An aspartate in a short, charged loop is the landmark of this site on Transmembrane protein 256. The site also takes in the helix that follows it and, further along the chain, the end of another helix and the loop leaving it.

Target sequence: MARVTPPLPGPEWSARPSVAASGSQSEPPRWAGAVYKRRLAAGGWPVGGAMAGGVFTRVAGLSGALAVGLGAYGAHGFRRSDRDDYLKELFETANKYHFLHSLALLGVPLCRKPLLAGSLLTSGMVMFCGAFYYQAVTGDPVFTKAAPFGGTILIVGWAAMAL

Starting nanobody: EVQLVESGGGLVQPGGSLRLSCAASGFTFDYRYYIGWVRRAPGKGEELVARINPMYGSTYYADSVKGRFTISADISKNTAYLQMNSLRVEDTAVYYCARAELYLGKIRPPDIWGQGTLVTVSS

A model of the two together, with the target as the first chain:
Amino acid sequence: MARVTPPLPGPEWSARPSVAASGSQSEPPRWAGAVYKRRLAAGGWPVGGAMAGGVFTRVAGLSGALAVGLGAYGAHGFRRSDRDDYLKELFETANKYHFLHSLALLGVPLCRKPLLAGSLLTSGMVMFCGAFYYQAVTGDPVFTKAAPFGGTILIVGWAAMAL
Amino acid sequence: EVQLVESGGGLVQPGGSLRLSCAASGFTFDYRYYIGWVRRAPGKGEELVARINPMYGSTYYADSVKGRFTISADISKNTAYLQMNSLRVEDTAVYYCARAELYLGKIRPPDIWGQGTLVTVSS
């Protein structure tokens, strides 16, 4: 009565050649050779989009480091200052969005259109978070008009990740 | 000319209420300015009672008045208000309206003062 269920395709099925690579013969599985050959056949540096997507990983790293540094300043310098509570809350909101979208940029190399998504997310993040950071630090809302536009760019950037 | 004019002071019994008004002229309420109430009781120093940024709506209250006093501002009328409830004899003082500038993200000391309005809390 006990039946052995067929083996499910391994995790490499989604990143590698077809399910046919899970054959049961004594020969090496075709998926193992195809994965190996595909990696070697691609040889050298990936062409085009993978290189452009990689730049957004670097941008994410730099932006994330800055977000951590600004978060430390917010917690230890800014929050303990005699500044207005509204400005303190604004700084924290800007820092949260800055950090979240820095993380989003790590996913950009996985998109079909990494230049589009990454450019939109980066420019929207700079515009949105920059405007609120400036207002929080100086009290001057001069760039606040750009924040809704930056937020709209962020929405479009997230949507571009789904294309 | 930049001016602050207080009104609404008077005599009230303990537990009563008063609303102070501070009408500003010569400047408009915006993000650059805080409006606050400072009181001086007989024989005592000055105490910051409450402060508001009219544009941001953020407030400060002294511990002695939290829960009893409410500061507000009406930008369209260029006027700030201090609603004083559950008044005590200890609240007897001259109440001054003051303006302070927000400069480079920091609140500067008050630069414009009103003439003050007397609040007496007595049986």

All structures and binding effects here were computed, and none was tested experimentally. Numbering runs sequentially along each chain, without an antibody scheme.

That aspartate, target Asp84, began hydrogen-bonded to nanobody Tyr34 (CDR1) and Ser58 (CDR2). Nanobody Tyr31 lay against target Gly139, Asp140 and Pro141, while nanobody Tyr56 rested on target Tyr86 and Leu87 and hydrogen-bonded to Gln135 and the Gly139 backbone. In CDR3, Gly105 paired backbones with target Thr138. Each variant was compared with its parent, the best design up to then.

## Variant 1: positions 34 and 59

Tyr34 to Arg with Thr59 to Lys ranked lower. The nanobody could no longer be placed reliably. Thr59 in CDR2 had made no consistent contact, so losing the tyrosine at target Asp84 seemed the likelier cause, even though arginine offered an opposite charge.

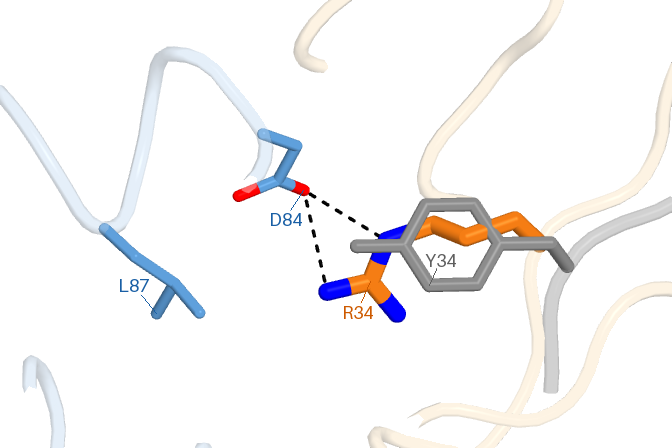
Tyr34 to Arg near target Asp84 and Leu87, with the old side chain gray, the new one orange and target residues blue. These views use one predicted model apiece and draw its polar contacts as dashes; the text follows the consensus of the predictions, so the two can differ.

## Variant 2: positions 34 and 104

Tyr34 to Gln plus Leu104 to Ile was predicted to bind worse. Glutamine kept the hydrogen bond to target Asp84 but lost the ring's packing, while isoleucine in CDR3 only grazed the target, as leucine had. Nanobody Lys106 also neared the like-charged target Arg83. Either effect may have outweighed a new backbone bond from nanobody Ile107 to target Asp82.

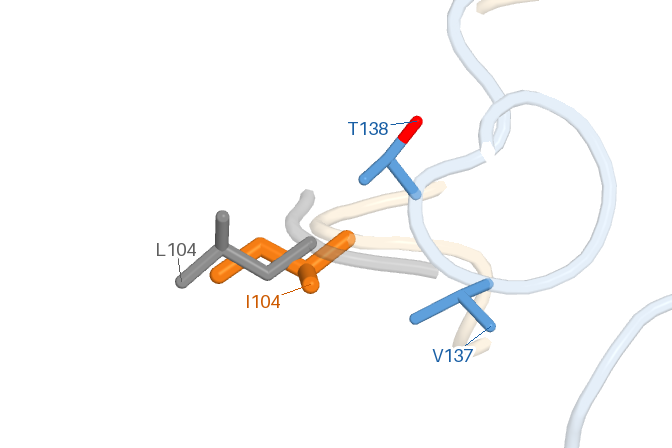
Leu104 to Ile beside target Val137 and Thr138.

## Variant 3: positions 104 and 106

Leu104 to Phe and Lys106 to Arg together ranked higher, and both were carried forward. The old side chains had only brushed the target. Now phenylalanine lay against target Val137 and Thr138, and arginine formed a salt bridge with target Asp82 despite the positive Arg83 next door. Either could have supplied the gain.

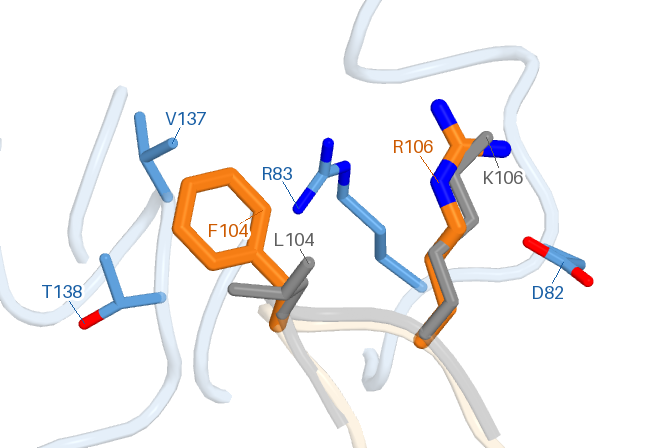
Leu104 to Phe and Lys106 to Arg with target Asp82, Arg83, Val137 and Thr138.

## Variant 4: positions 31 and 55

Tyr31 to Trp with Met55 to Tyr was predicted to bind better and became the parent. Tryptophan covered the same target stretch, Gly139 to Pro141, and the CDR2 tyrosine settled onto Pro141, which methionine had hardly reached. Aromatic faces generally suit proline rings. Nanobody Gly105 also gained backbone hydrogen bonds to target Arg83 and Val137, so some benefit may have been indirect.

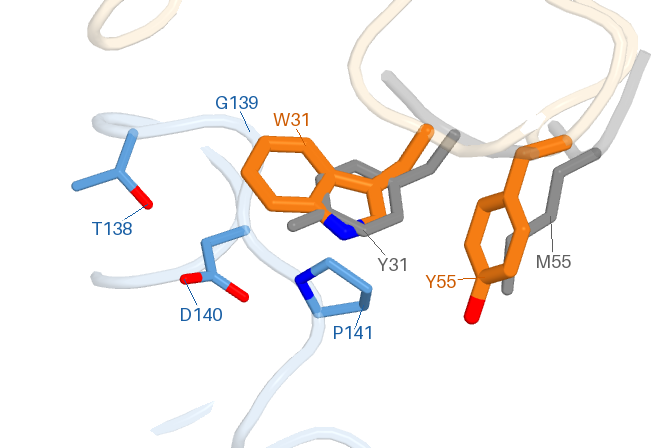
Tyr31 to Trp and Met55 to Tyr along target Thr138 to Pro141.

## Variant 5: position 106

Arg106 to Leu ranked far lower. Leucine leaned on target Arg83 and removed the repulsion from Arg80 and Arg83, but gave up the packing and salt bridge with target Asp82. That pairing was apparently worth much more than the nearby like charges cost.

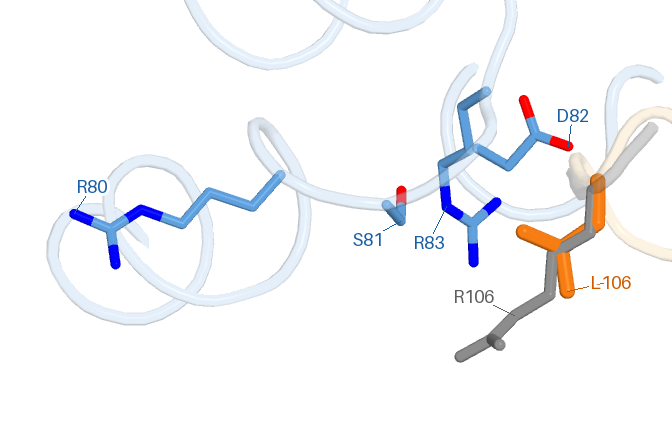
Arg106 to Leu beside target Arg80, Asp82 and Arg83.

## Variant 6: position 104

Phe104 to Gly left the ranking about level, and the parent stayed. Packing on target Val137 and Thr138 vanished, while the glycine backbone hydrogen-bonded to target Arg83. Either that bond compensated or the ring had contributed little, which would point to Arg106 in variant 3.

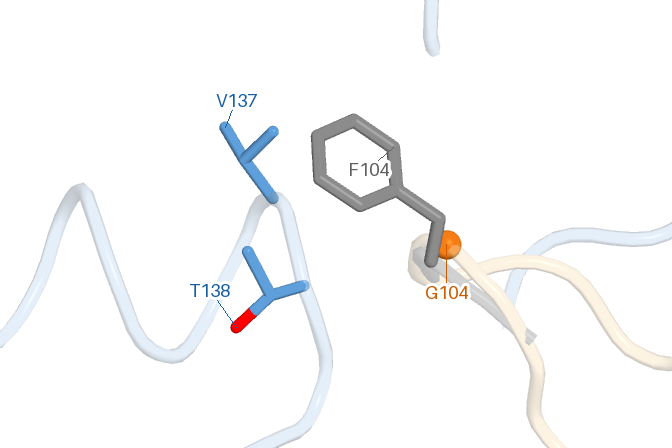
Phe104 to Gly next to target Val137 and Thr138.

## Variant 7: positions 51 and 56

With Arg51 to Ala and Tyr56 to His, both in CDR2, predicted binding was far worse. Position 51 had no stable contact either way. Histidine still met target Tyr86 but lost Leu87, Gln135 and the Gly139 backbone, and several hydrogen bonds elsewhere to the target's charged loop disappeared. The shorter ring probably could not span both halves of the site, though the alanine may have contributed.

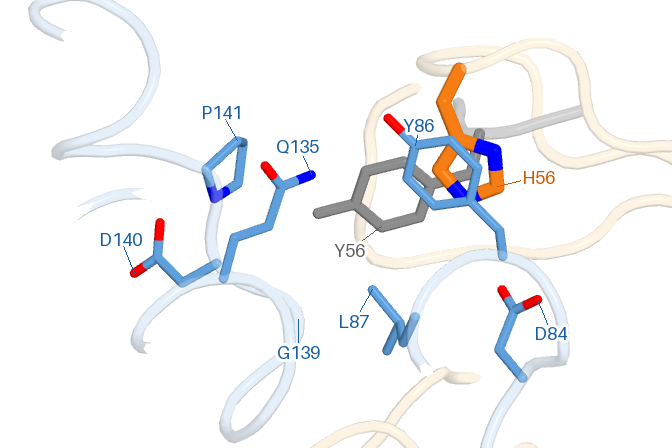
Tyr56 to His among target Tyr86, Leu87, Gln135 and Gly139.

## Variant 8: positions 55 and 107

Combining Tyr55 to Arg with Ile107 to Tyr ranked far lower. Arginine let go of target Pro141. The CDR3 tyrosine spread over target Asp82, Arg83 and Asp84 but lost isoleucine's backbone bond to Asp82, and nanobody Gly105 lost its bonds to target Arg83 and Val137. Extra bulk may have displaced CDR3, although neither substitution was tested alone.

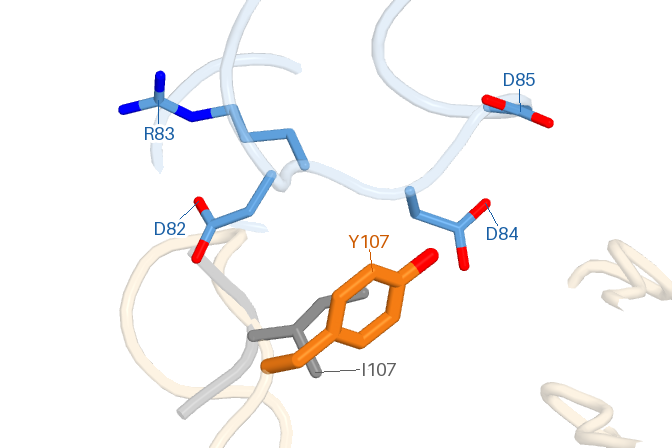
Ile107 to Tyr against target Asp82 to Asp85.

## Variant 9: position 55

Tyr55 to Asp made little difference to the ranking and was not kept. Aspartate only skimmed target Pro141. Nanobody Tyr56 traded its hydrogen bond to target Gln135 for packing on Gly139, and nanobody Gly105 lost its bonds to target Arg83 and Val137. A ring on the proline therefore looked dispensable.

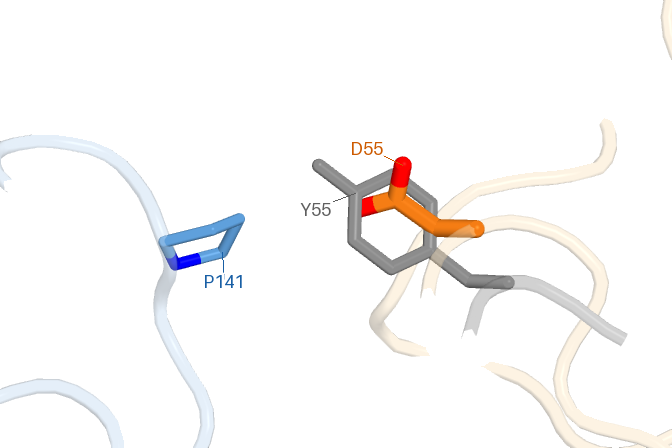
Tyr55 to Asp beside target Pro141.

## Variant 10: position 55

Tyr55 to His was predicted to bind worse. Histidine scarcely reached target Pro141, but the same was true of the tolerated aspartate. The difference may have lain in CDR3, where Arg106 lost its packing on target Asp82 and Ile107 its backbone bond to that residue.

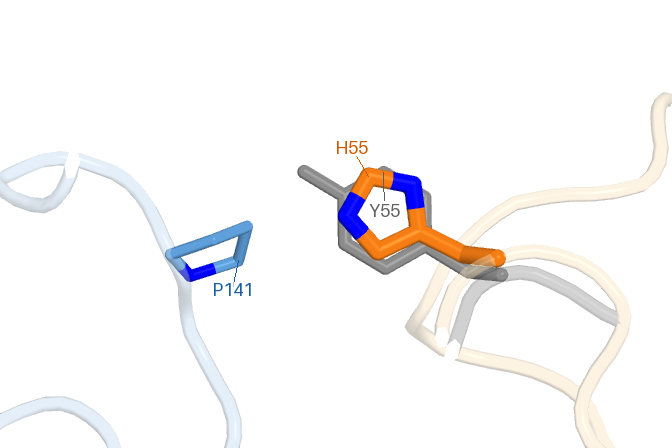
Tyr55 to His beside target Pro141.

## Variant 11: positions 31 and 104

Trp31 to Val paired with Phe104 to Thr ranked far lower, and no dependable binding orientation emerged. Since position 104 had tolerated glycine, suspicion fell on valine, probably too small to replace tryptophan across target Gly139 to Pro141. A penalty from threonine could not be excluded.

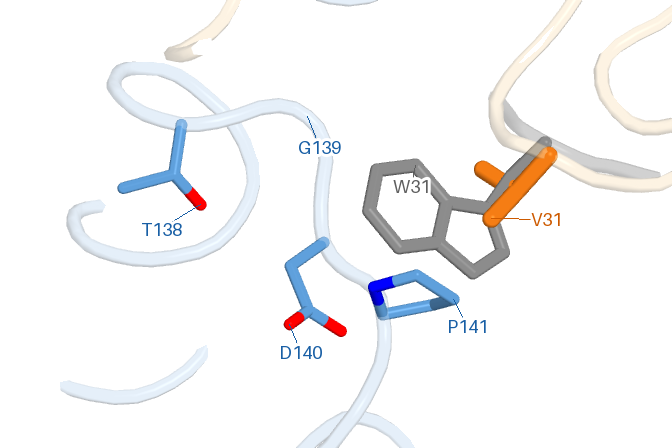
Trp31 to Val, overlaid on the parent's pose, near target Thr138 to Pro141.

## Variant 12: position 51

Arg51 to Pro lowered the ranking. Neither residue held a contact with the target, yet nanobody Leu102 came off target Gly139 and nanobody Gly105 lost its bond to target Arg83. New contacts, including nanobody Tyr60 with target Asp85, did not compensate. Proline restricts the backbone and may have reshaped the base of CDR2.

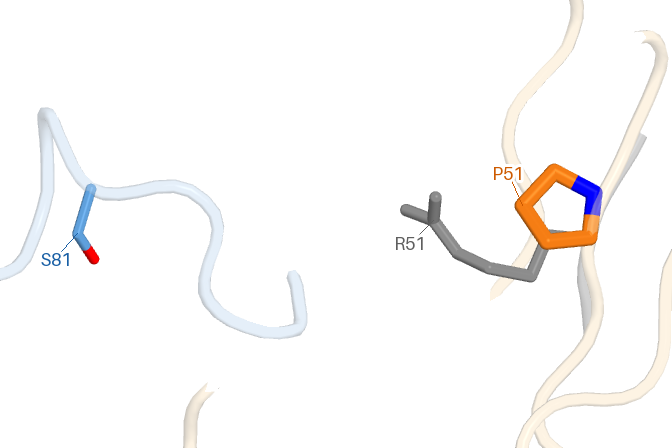
Arg51 to Pro with target Ser81.

## Variant 13: position 58

Ser58 to Asn was predicted to bind worse. Asparagine kept the hydrogen bond to target Asp84 and added packing on Tyr86, but nanobody Tyr56 and Phe104 lost touch with target Leu87 and Val137, respectively. The larger side chain may have nudged the interface out of place.

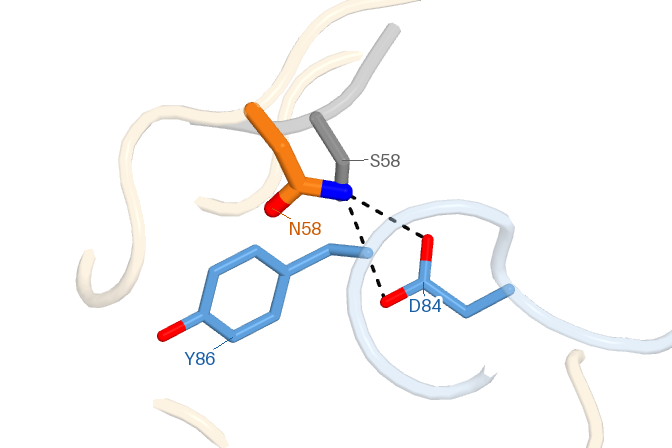
Ser58 to Asn near target Asp84 and Tyr86.

## Variant 14: positions 58 and 105

Ser58 to Asn together with Gly105 to Asp ranked far lower, and the complex could not be modeled with confidence. Asparagine alone had cost less, implicating the aspartate. Glycine had bonded through its backbone to target Arg83, Val137 and Thr138, an approach that probably left little room for a charged side chain.

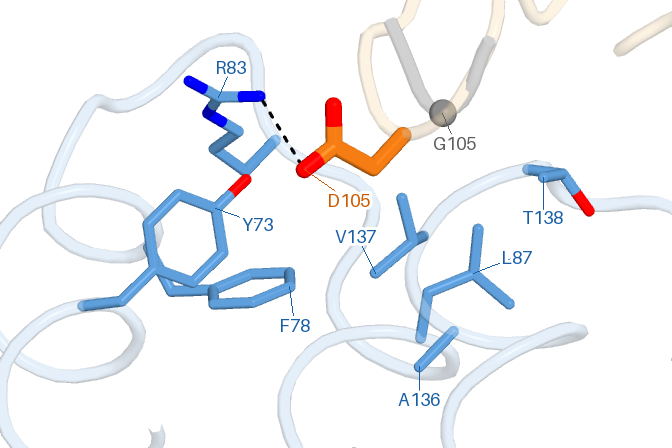
Gly105 to Asp among target Arg83, Leu87, Val137 and Thr138.

## Variant 15: position 34

Tyr34 to His ranked higher and became the parent. Like tyrosine, histidine both hydrogen-bonded to target Asp84 and packed against it. Elsewhere, nanobody Phe104 gained a backbone bond to target Arg83, while nanobody Leu102 left target Gly139. A compact ring may have fitted better, but the contacts did not clearly explain the gain.

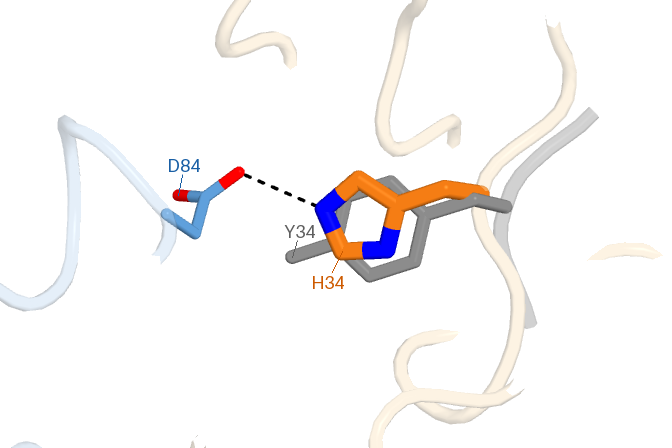
Tyr34 to His at target Asp84.

## Variant 16: positions 31 and 104

Trp31 to Tyr and Phe104 to Leu, both reversions, ranked about even with the parent and were not kept. Tyrosine covered target Gly139 to Pro141 as tryptophan had, while leucine made only glancing contact. Either aromatic residue seemed adequate at position 31.

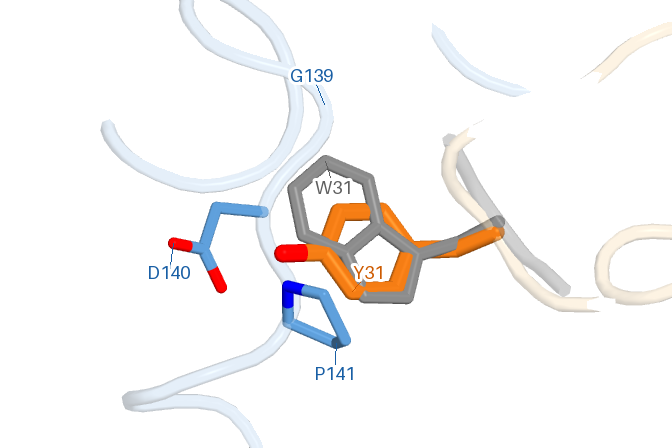
Trp31 to Tyr over target Gly139, Asp140 and Pro141.

## Variant 17: position 104

Predicted binding hardly moved with Phe104 to His, so phenylalanine stayed. Histidine gave up the backbone bond to target Arg83 and most contact with Val137 and Thr138, again suggesting that little depended on this side chain.

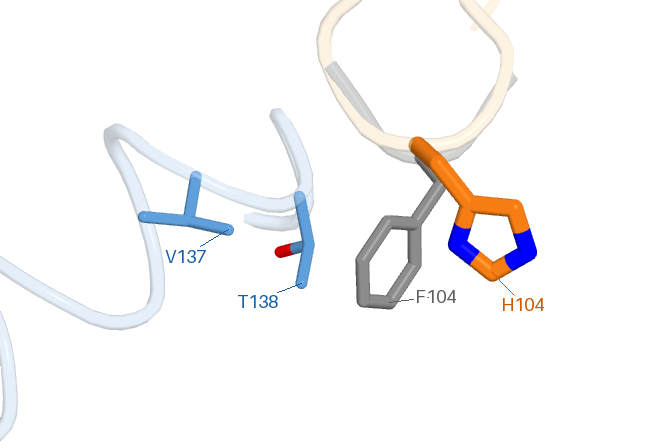
Phe104 to His beside target Val137 and Thr138.

## Variant 18: positions 34 and 104

His34 to Lys with Phe104 to His ranked far lower and gave no trustworthy placement. Because the change at 104 had been neutral alone, lysine was the likely cause. As with arginine earlier, a flexible positive chain seemed a poor replacement for a hydrogen-bonding ring at target Asp84.

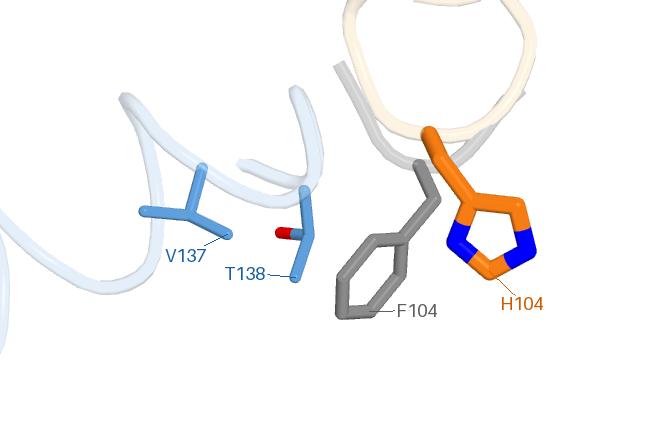
Phe104 to His near target Val137 and Thr138.

## The resulting design and what the target favors

Variant 15 was the best overall. It carried Tyr31 to Trp, Tyr34 to His, Met55 to Tyr, Leu104 to Phe and Lys106 to Arg, and ranked far higher than the start, with moderate confidence in its predicted interface.

Final sequence: EVQLVESGGGLVQPGGSLRLSCAASGFTFDWRYHIGWVRRAPGKGEELVARINPYYGSTYYADSVKGRFTISADISKNTAYLQMNSLRVEDTAVYYCARAELYFGRIRPPDIWGQGTLVTVSS

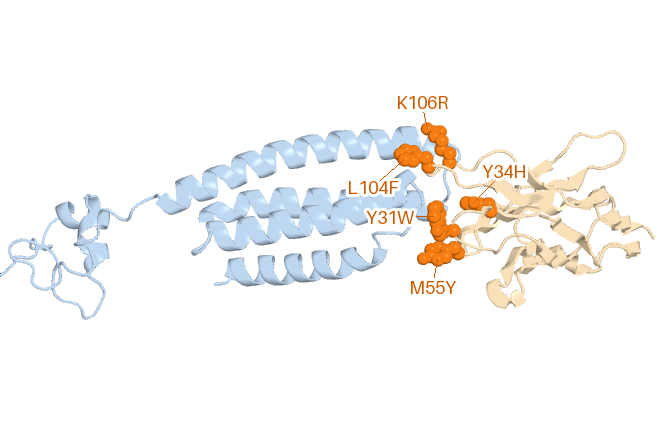
The final complex, with the target pale blue, the nanobody pale orange and side chains that differ from the start as orange spheres.

At the target's charged loop, the predictions favor a hydrogen-bonding ring at nanobody position 34, preferably histidine, and a small serine at 58, both meeting target Asp84. They also favor arginine at 106 to pair with target Asp82. Across the rest of the site, they favor a large aromatic at 31 over target Gly139 to Pro141, and tyrosine at 56 to bridge the two target segments. Nanobody Gly105 and Ile107 appear to hold CDR3 close through backbone hydrogen bonds.

Nanobody position 104 was permissive, and 55 accepted tyrosine or aspartate but fared worse with histidine. The predictions argue against proline at 51, asparagine at 58 and leucine at 106. On the less direct evidence of paired substitutions, they also disfavor long positive side chains at 34, side chains smaller than tyrosine at 31 or 56, and added bulk at 105 or 107.